Biochemist: What is the target?

Structural biologist: It is BadR, a transcriptional activator from Pseudovibrio, possibly just one domain of it. The site is mostly helical, mixing aromatic and charged side chains.

Biochemist: The target sequence is: MTSQEVLMDPETTDDKSRVRLWLRLLRASRAIEGELRERLRTTFNVTLPRFDVMAALYREPDGMLMSQLSKYLMVSNGNVTGLIDRLTTDGLVQRTLRDGDRRTSVVLLTEAGRENFEIMAASHRAWVNELLSHFTTKESEVLAETLKVFASDWEGEAR

And the starting minibinder, 64 residues long, is: MSKKEKLKKEARKEYLKDKREALKEYEEELAKGGVFDAIAAAALRYYQRIQDAYLDALEKIEEQ

In silico complex, binder last:
């Protein structure tokens, strides 16, 4: 019996390994998001809220209400109004009245806005691939599937 | 049930509904790929923010 075996508690060893995994995941996730945010800023002069608004509008071709955008971004309506006014000035979005309700306006991407977002989205995909290029395709698939199963089980159990 | 308890119960119902809808949106966009990878990332950020909005709502209810 070695002194290391006598001093090591299997539960303590498992706890340390899982805590280390959590801390490495947290650090990696924050580093990747920070790098993507910085590349959006330096390459396109775009903040995450601006990128996220355009992403939301891209998926909603019939447009979104200002209240829906404010909820989606978790910001006050005043903050979203300023963002939308700037995007409108840039020719990337437009406001229009919803058919059958002259008091309800929606925000849509313009054709230029959709094209602009598609360029940014392509770069975003390329940056993710570059940042994670140390993983093989197989390693990425296994890890992504493992994390998907874990998150699903944990979220269901927390219900 | 007190007024505060009723308000908290309603806030929790809305929170759970919003999380379920946001997770579904994220998974749908992720499954599409291509340009929708970036849309899925934006949807995931919304999913992650829903809890902060819920905690803020609870704090405001306590201040009543």
């Amino acid at each position: 019996m070695t002194s290391q075996e006598v001093l090591m508690d299997p539960e303590t060893t498992d706890d340390k390994s899982r805590v280390r995994l959590w801390l490495r995941l947290l650090r990696a996730s924050r580093a990747i998001e920070g790098e993507l945010r910085e590349r959006l800023r330096t390459t396109f002069n775009v903040t995450l809220p601006r990128f996220d608004v355009m992403a939301a509008l891209y998926r909603e071709p019939d447009g979104m209400l200002m209240s829906q955008l404010s909820k989606y971004l978790m910001v006050s309506n005043g903050n979203v109004t300023g963002l939308i006014d700037r995007l409108t000035t840039d020719g990337l979005v437009q406001r229009t009245l919803r058919d059958g309700d002259r008091r309800t306006s929606v925000v849509l991407l313009t054709e230029a806005g959709r094209e602009n977002f598609e360029i940014m989205a392509a770069s975003h995909r390329a940056w993710v691939n570059e940042l994670l290029s140390h993983f093989t395709t197989k390693e990425s698939e296994v890890l992504a599937e493992t994390l998907k199963v874990f998150a699903s089980d944990w979220e269901g159990e927390a219900r | 049930m007190s007024k505060k308890e009723k308000l908290k119960k309603e806030a929790r119902k809305e929170y759970l509904k919003d999380k379920r809808e946001a997770l579904k949106e994220y998974e749908e966009e992720l499954a599409k790929g291509g340009v929708f990878d970036a849309i899925a990332a934006a949807a995931l950020r919304y999913y992650q923010r829903i809890q902060d909005a819920y905690l803020d709502a609870l704090e405001k209810i306590e201040e009543q």

How do they meet?

Structural biologist: The binder's second helix runs from the target's Phe117 and Ala121, past Asp52, to Tyr72 and Met74. Its first helix reaches the target's Arg59 and Lys71. All structures and mutation effects here are inferred from computer predictions, not measured.

Biochemist: Binder Phe36 rests against the target's Tyr58. Does F36M make the predicted association less stable?

Structural biologist: Yes, much less. Methionine only grazes that tyrosine, and binder Val35 loses the target's Glu118. In this setting, the ring probably supports the surrounding packing better.

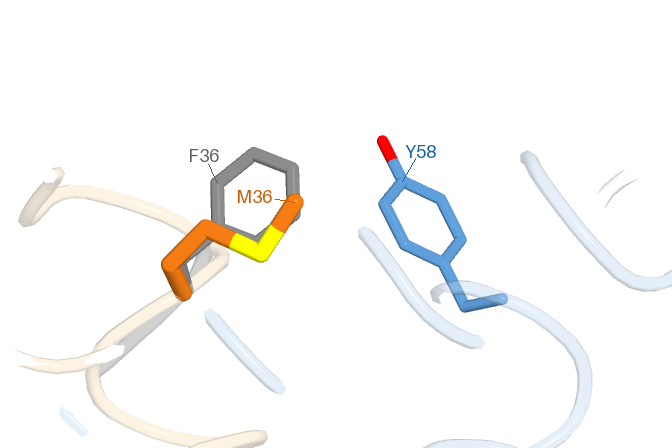
F36M beside target Tyr58, with the old side chain gray, the new one orange and target residues blue. Throughout, dashed lines are the polar contacts of just the one model drawn; some don't hold up in repeat predictions, and the text doesn't count them.

Biochemist: Binder Leu23 brushes the target's Glu155, and Glu29 forms a salt bridge with its Arg59. What is your verdict on L23K/E29R?

Structural biologist: A major predicted hindrance, with no reliable binding arrangement. Facing one arginine with another could cause repulsion, though the two mutations can't be separated.

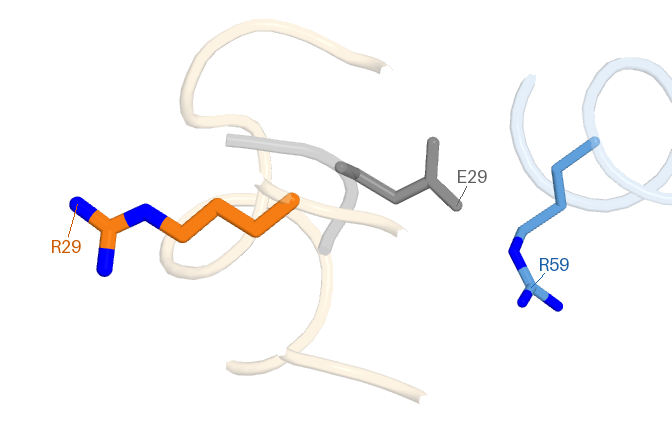
E29R near target Arg59, overlaid on the earlier design's pose.

Biochemist: Binder Ala42 sits against the target's Asp52 and makes a backbone hydrogen bond to its Tyr72. Is binding lost with A42K?

Structural biologist: Predicted binding falls sharply, and the binder's placement becomes uncertain. Despite the nearby acid, lysine is probably too long for this tight spot.

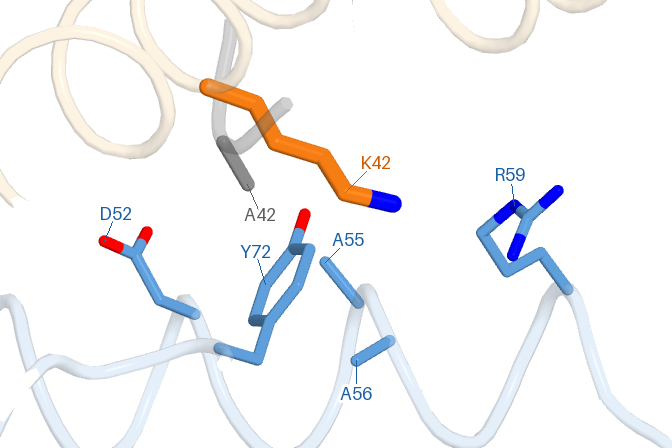
A42K among target Asp52, Ala55, Ala56, Arg59 and Tyr72, overlaid on the earlier design's pose.

Biochemist: Binder Glu25 lies along the target's Arg59 and pairs with its charge, while Leu23 skims its Glu155. Does L23G/E25F destabilize the modelled complex?

Structural biologist: No, stability is about the same, so the starting design remains the running best. Binder Phe25 still lies against the arginine, and Gly23 has no lasting contact. Ring packing may substitute for the salt bridge.

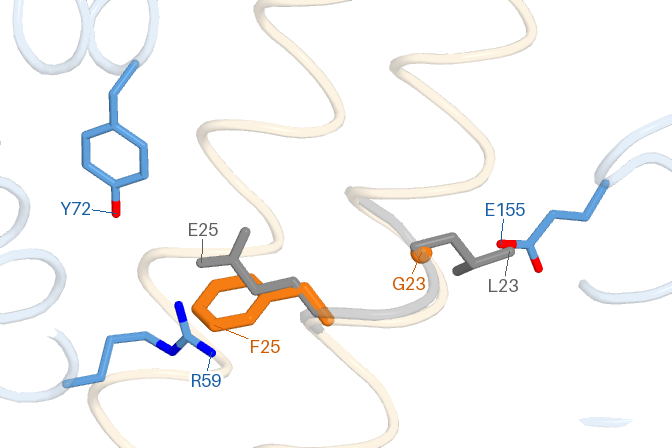
L23G/E25F with target Arg59, Tyr72 and Glu155.

Biochemist: Binder Ile39 nestles among the target's Ala55, Tyr58, Arg59 and Phe117. Does I39F help or hinder?

Structural biologist: It hinders predicted binding badly. The ring reaches the same partners, but binder Val35 loses the target's Phe117, Glu118 and Ala121. The extra bulk seems to lift that end of the helix away.

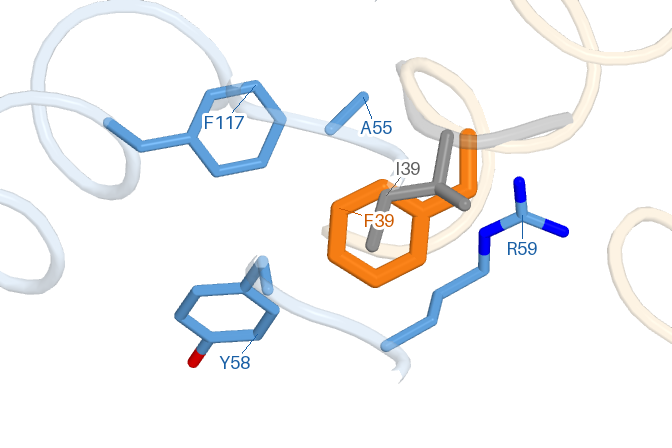
I39F among target Ala55, Tyr58, Arg59 and Phe117.

Biochemist: Binder Asp18 pairs with the target's Lys71, Ala38 fits against its Phe51, Ala121 and His124, and Tyr46 covers its Tyr72 and Met74. Is binding lost with D18M/A38K/Y46W?

Structural biologist: Expected binding drops steeply, without a dependable pose. Forcing lysine into alanine's space is a plausible cause, but the removed acid or larger ring could also contribute.

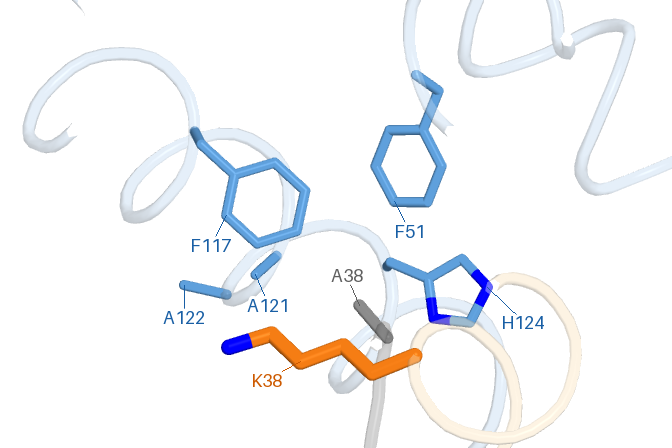
A38K among target Phe51, Phe117, Ala121, Ala122 and His124, overlaid on the earlier design's pose.

Biochemist: Take binder Glu25 again, paired with the target's Arg59. Does E25F alone make association less stable?

Structural biologist: No, it is predicted to become more stable, making this the running best. The ring lies against the arginine, as aromatics often do, while binder Glu28 picks up a salt bridge to it. The earlier L23G apparently cancelled this gain, perhaps because glycine loosens helices.

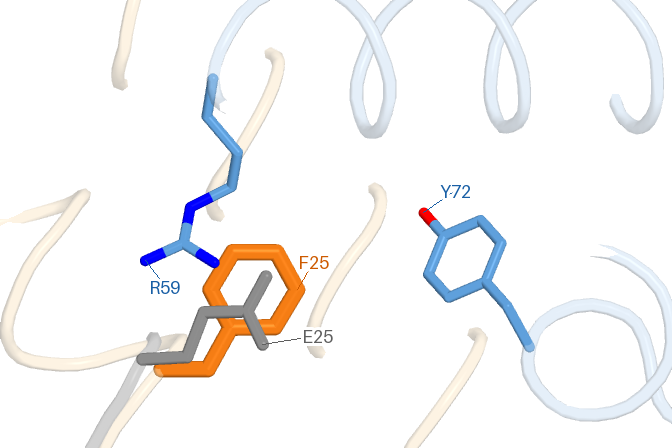
E25F with target Arg59 and Tyr72.

Biochemist: Binder Glu28 and Glu29 now both pair with the target's Arg59, and Ala38 meets its Phe51, Ala121 and His124. Your verdict on E28K/E29P/A38S?

Structural biologist: Neither help nor hindrance in the prediction, so it isn't kept. Both salt bridges go, while binder Ser38 stays packed and hydrogen-bonds to the target's His124. Serine seems small enough, and those bridges may be dispensable, unless gains mask losses.

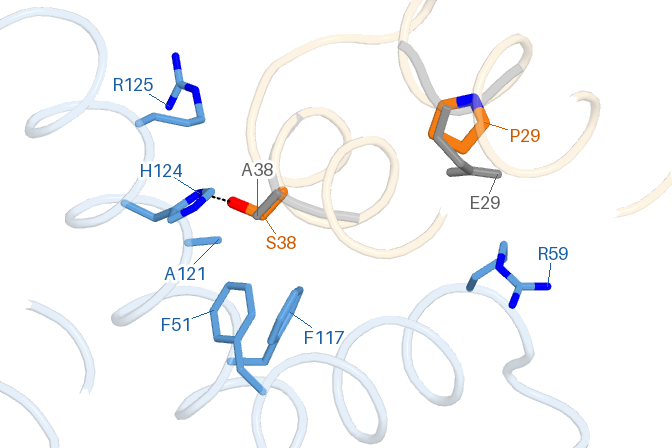
E29P/A38S with target Phe51, Arg59, Phe117, Ala121, His124 and Arg125.

Biochemist: Binder Arg20 has no steady partner, and Ala42 touches the target's Asp52. Binder Arg49 pairs with that aspartate, hydrogen-bonds to the target's Tyr72 backbone and lies along its Leu73 and Met74. Is binding lost with R20Q/A42I/R49I?

Structural biologist: Yes, predicted binding declines greatly. Binder Ile42 adds the target's Phe51 and Ala55, but Ile49 retains only its Met74. Losing arginine's polar network is a likely cost, possibly compounded by crowding at 42.

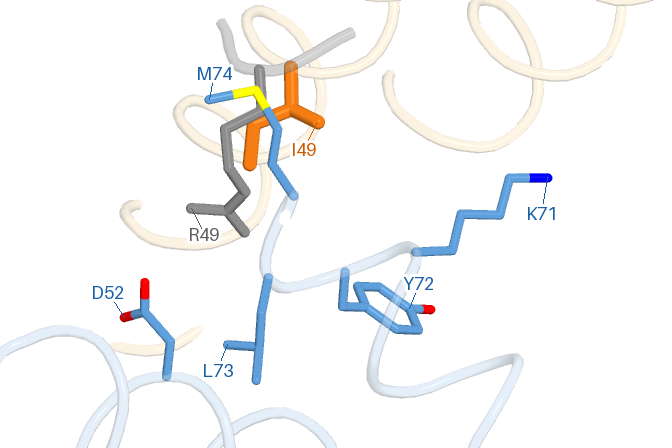
R49I with target Asp52, Lys71, Tyr72, Leu73 and Met74.

Biochemist: Binder Tyr46 leans on the target's Tyr72. Does Y46K weaken the modelled association?

Structural biologist: Yes. Lysine still reaches the tyrosine, but binder Asp18 and Glu28 lose their salt bridges to the target's Lys71 and Arg59. A ring probably packs better here, and a positive charge may be unwelcome near that lysine.

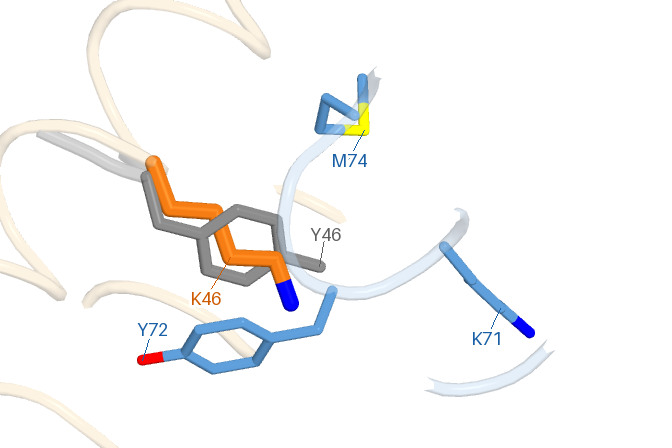
Y46K with target Lys71, Tyr72 and Met74.

Biochemist: Binder Glu29 pairs with the target's Arg59, Phe36 contacts its Tyr58, and Asp37 pairs with its Arg125. Is E29Q/F36R/D37E a help, a hindrance or neither?

Structural biologist: A large predicted hindrance. The binder shifts, and although its Glu37 keeps the salt bridge, Gln29 has no steady partner. Binder Arg36 gives up the tyrosine and just reaches the target's Arg59. Lost packing and like charges may explain it, but no mutation is isolated.

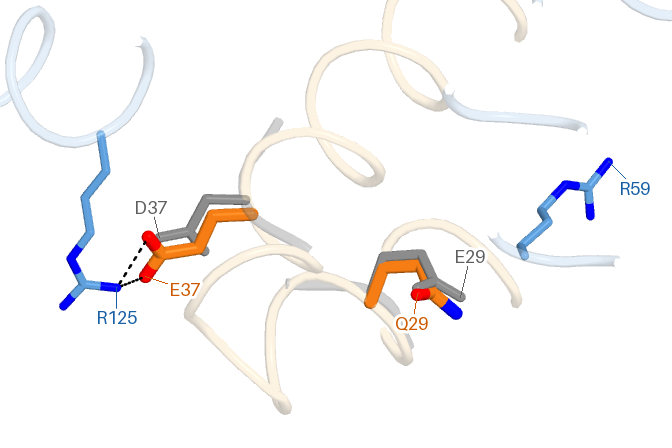
E29Q/D37E with target Arg59 and Arg125.

Biochemist: Binder Phe36 contacts the target's Tyr58, Ile39 meets its Ala55, Tyr58 and Phe117, and Ala43 grazes its Tyr72. Is binding lost with F36M/I39V/A43D?

Structural biologist: No, predicted binding improves, and all three join E25F in the running best. Binder Asp43 forms a salt bridge with the target's Arg59 and hydrogen-bonds to its Tyr72. Binder Val39 fits against the target's Ala55, Arg59 and Phe117, while Met36 now packs on its Tyr58.

Biochemist: Yet F36M alone fares badly in the prediction.

Structural biologist: So context seems to matter. The smaller valine may let the helix settle differently, and the aspartate may anchor it, but the credit belongs to the combination.

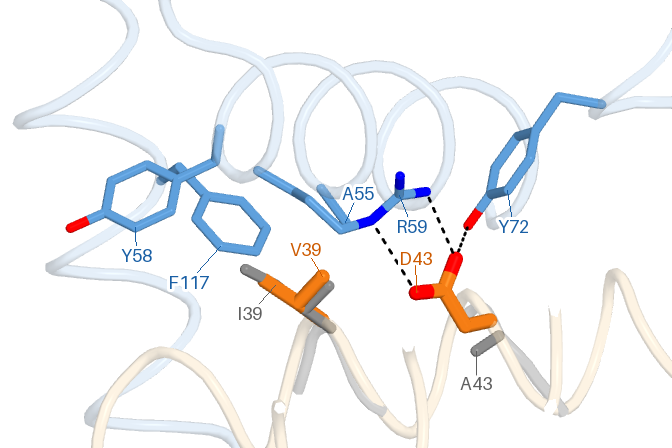
I39V/A43D with target Ala55, Tyr58, Arg59, Tyr72 and Phe117.

Biochemist: Binder Ser2 sits in a loop with no steady target contact. Does S2T make association less stable?

Structural biologist: No, computed stability hardly changes, and serine stays. Threonine is similar and likewise lies away from the interface.

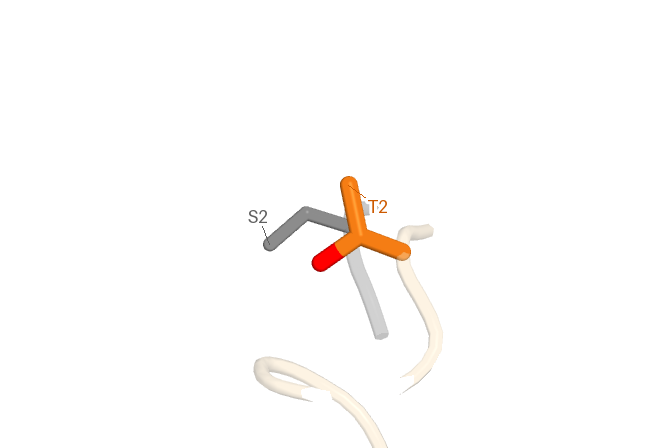
S2T, with no target residue close enough to draw.

Biochemist: Binder Asp43 holds the target's Arg59 and Tyr72. Binder Arg45 pairs with the target's Glu33 and Asp52 and rests on its Leu48, while Arg49 links that aspartate to the target's Tyr72 through Met74. Your verdict on D43Y/R45E/R49G?

Structural biologist: A severe predicted hindrance, leaving no trustworthy pose. Together they remove the central charge pairs and would put an acid beside target acids, which probably explains it.

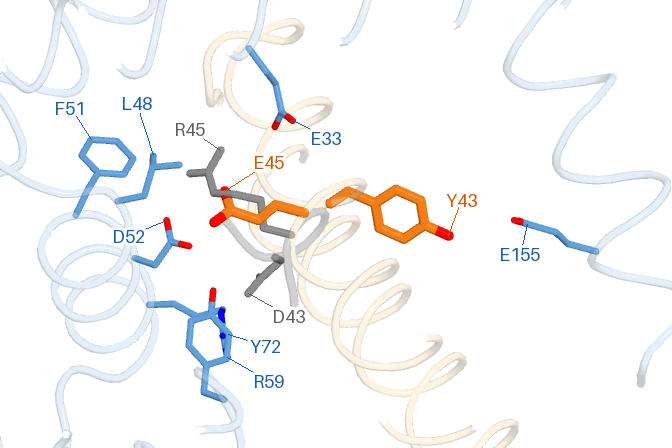
D43Y/R45E with target Glu33, Leu48, Phe51, Asp52, Arg59, Tyr72 and Glu155, overlaid on the earlier design's pose.

Biochemist: Binder Glu29 pairs with the target's Arg59, and Ile50 brushes its Met74. Is binding lost with E29S/I50A?

Structural biologist: No, it is expected to strengthen, giving a new running best. Both smaller residues make only glancing contact. Elsewhere, binder Asp18 reaches the target's Met74, Met36 its Arg59, and Asp37 its Arg125, though binder Ala53 loses that methionine. Trimming may ease the fit, but the contacts don't settle why.

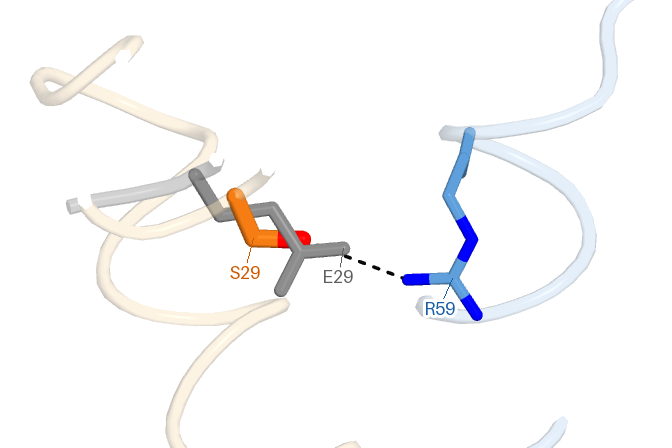
E29S beside target Arg59.

Biochemist: Binder Val35 sits among the target's Tyr58, Phe117, Glu118 and Ala121. Does V35I destabilize the complex?

Structural biologist: No, predicted stability is similar, so valine stays. Isoleucine meets the same residues, and its extra carbon apparently adds little.

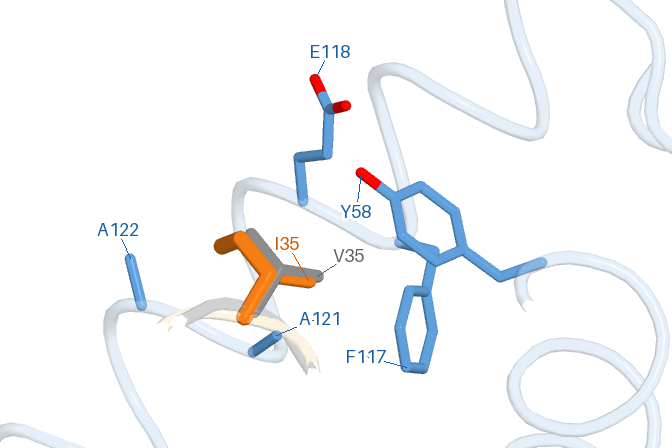
V35I among target Tyr58, Phe117, Glu118, Ala121 and Ala122.

Biochemist: Which design is best overall?

Structural biologist: The one carrying E25F/E29S/F36M/I39V/A43D/I50A, predicted to bind far better than the start, with a confidently modelled interface. Its sequence is: MSKKEKLKKEARKEYLKDKREALKFYEESLAKGGVMDAVAAADLRYYQRAQDAYLDALEKIEEQ

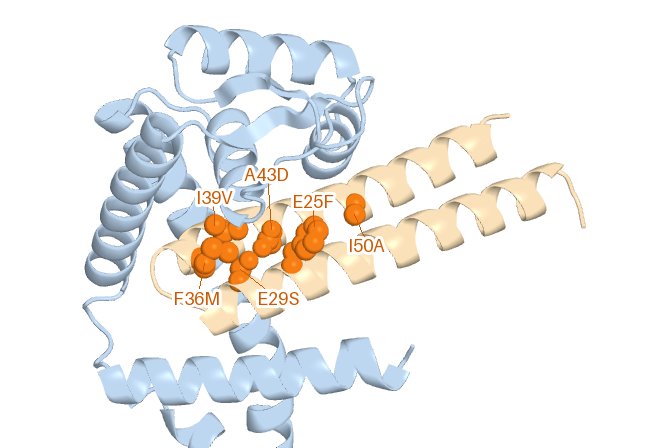
The final complex, with the target pale blue, the binder pale orange and side chains that differ from the start as orange spheres.

Biochemist: So what does this target want from a binder?

Structural biologist: The predictions favor a closely seated helix with compact side chains: valine or isoleucine at binder position 35, alanine or perhaps serine at 38, valine or isoleucine at 39, and alanine at 42. Position 36 suits a hydrophobic residue against the target's Tyr58, with methionine favored only alongside Val39 and Asp43.

Around that core, they favor complementary charges: binder Arg45 and Arg49 at the target's Asp52, Asp43 at its Arg59 and Tyr72, and acids facing its Lys71 and Arg125. Rings suit binder position 25, against the target's Arg59, and 46, against its Tyr72, while 29 and 50 can be small.

They argue against phenylalanine at 39 and lysine at 42 or 46. Less certainly, because these come in combinations, they disfavor bulk at 38, arginine at 29 or 36, and removing the binder arginines that hold the target's Asp52.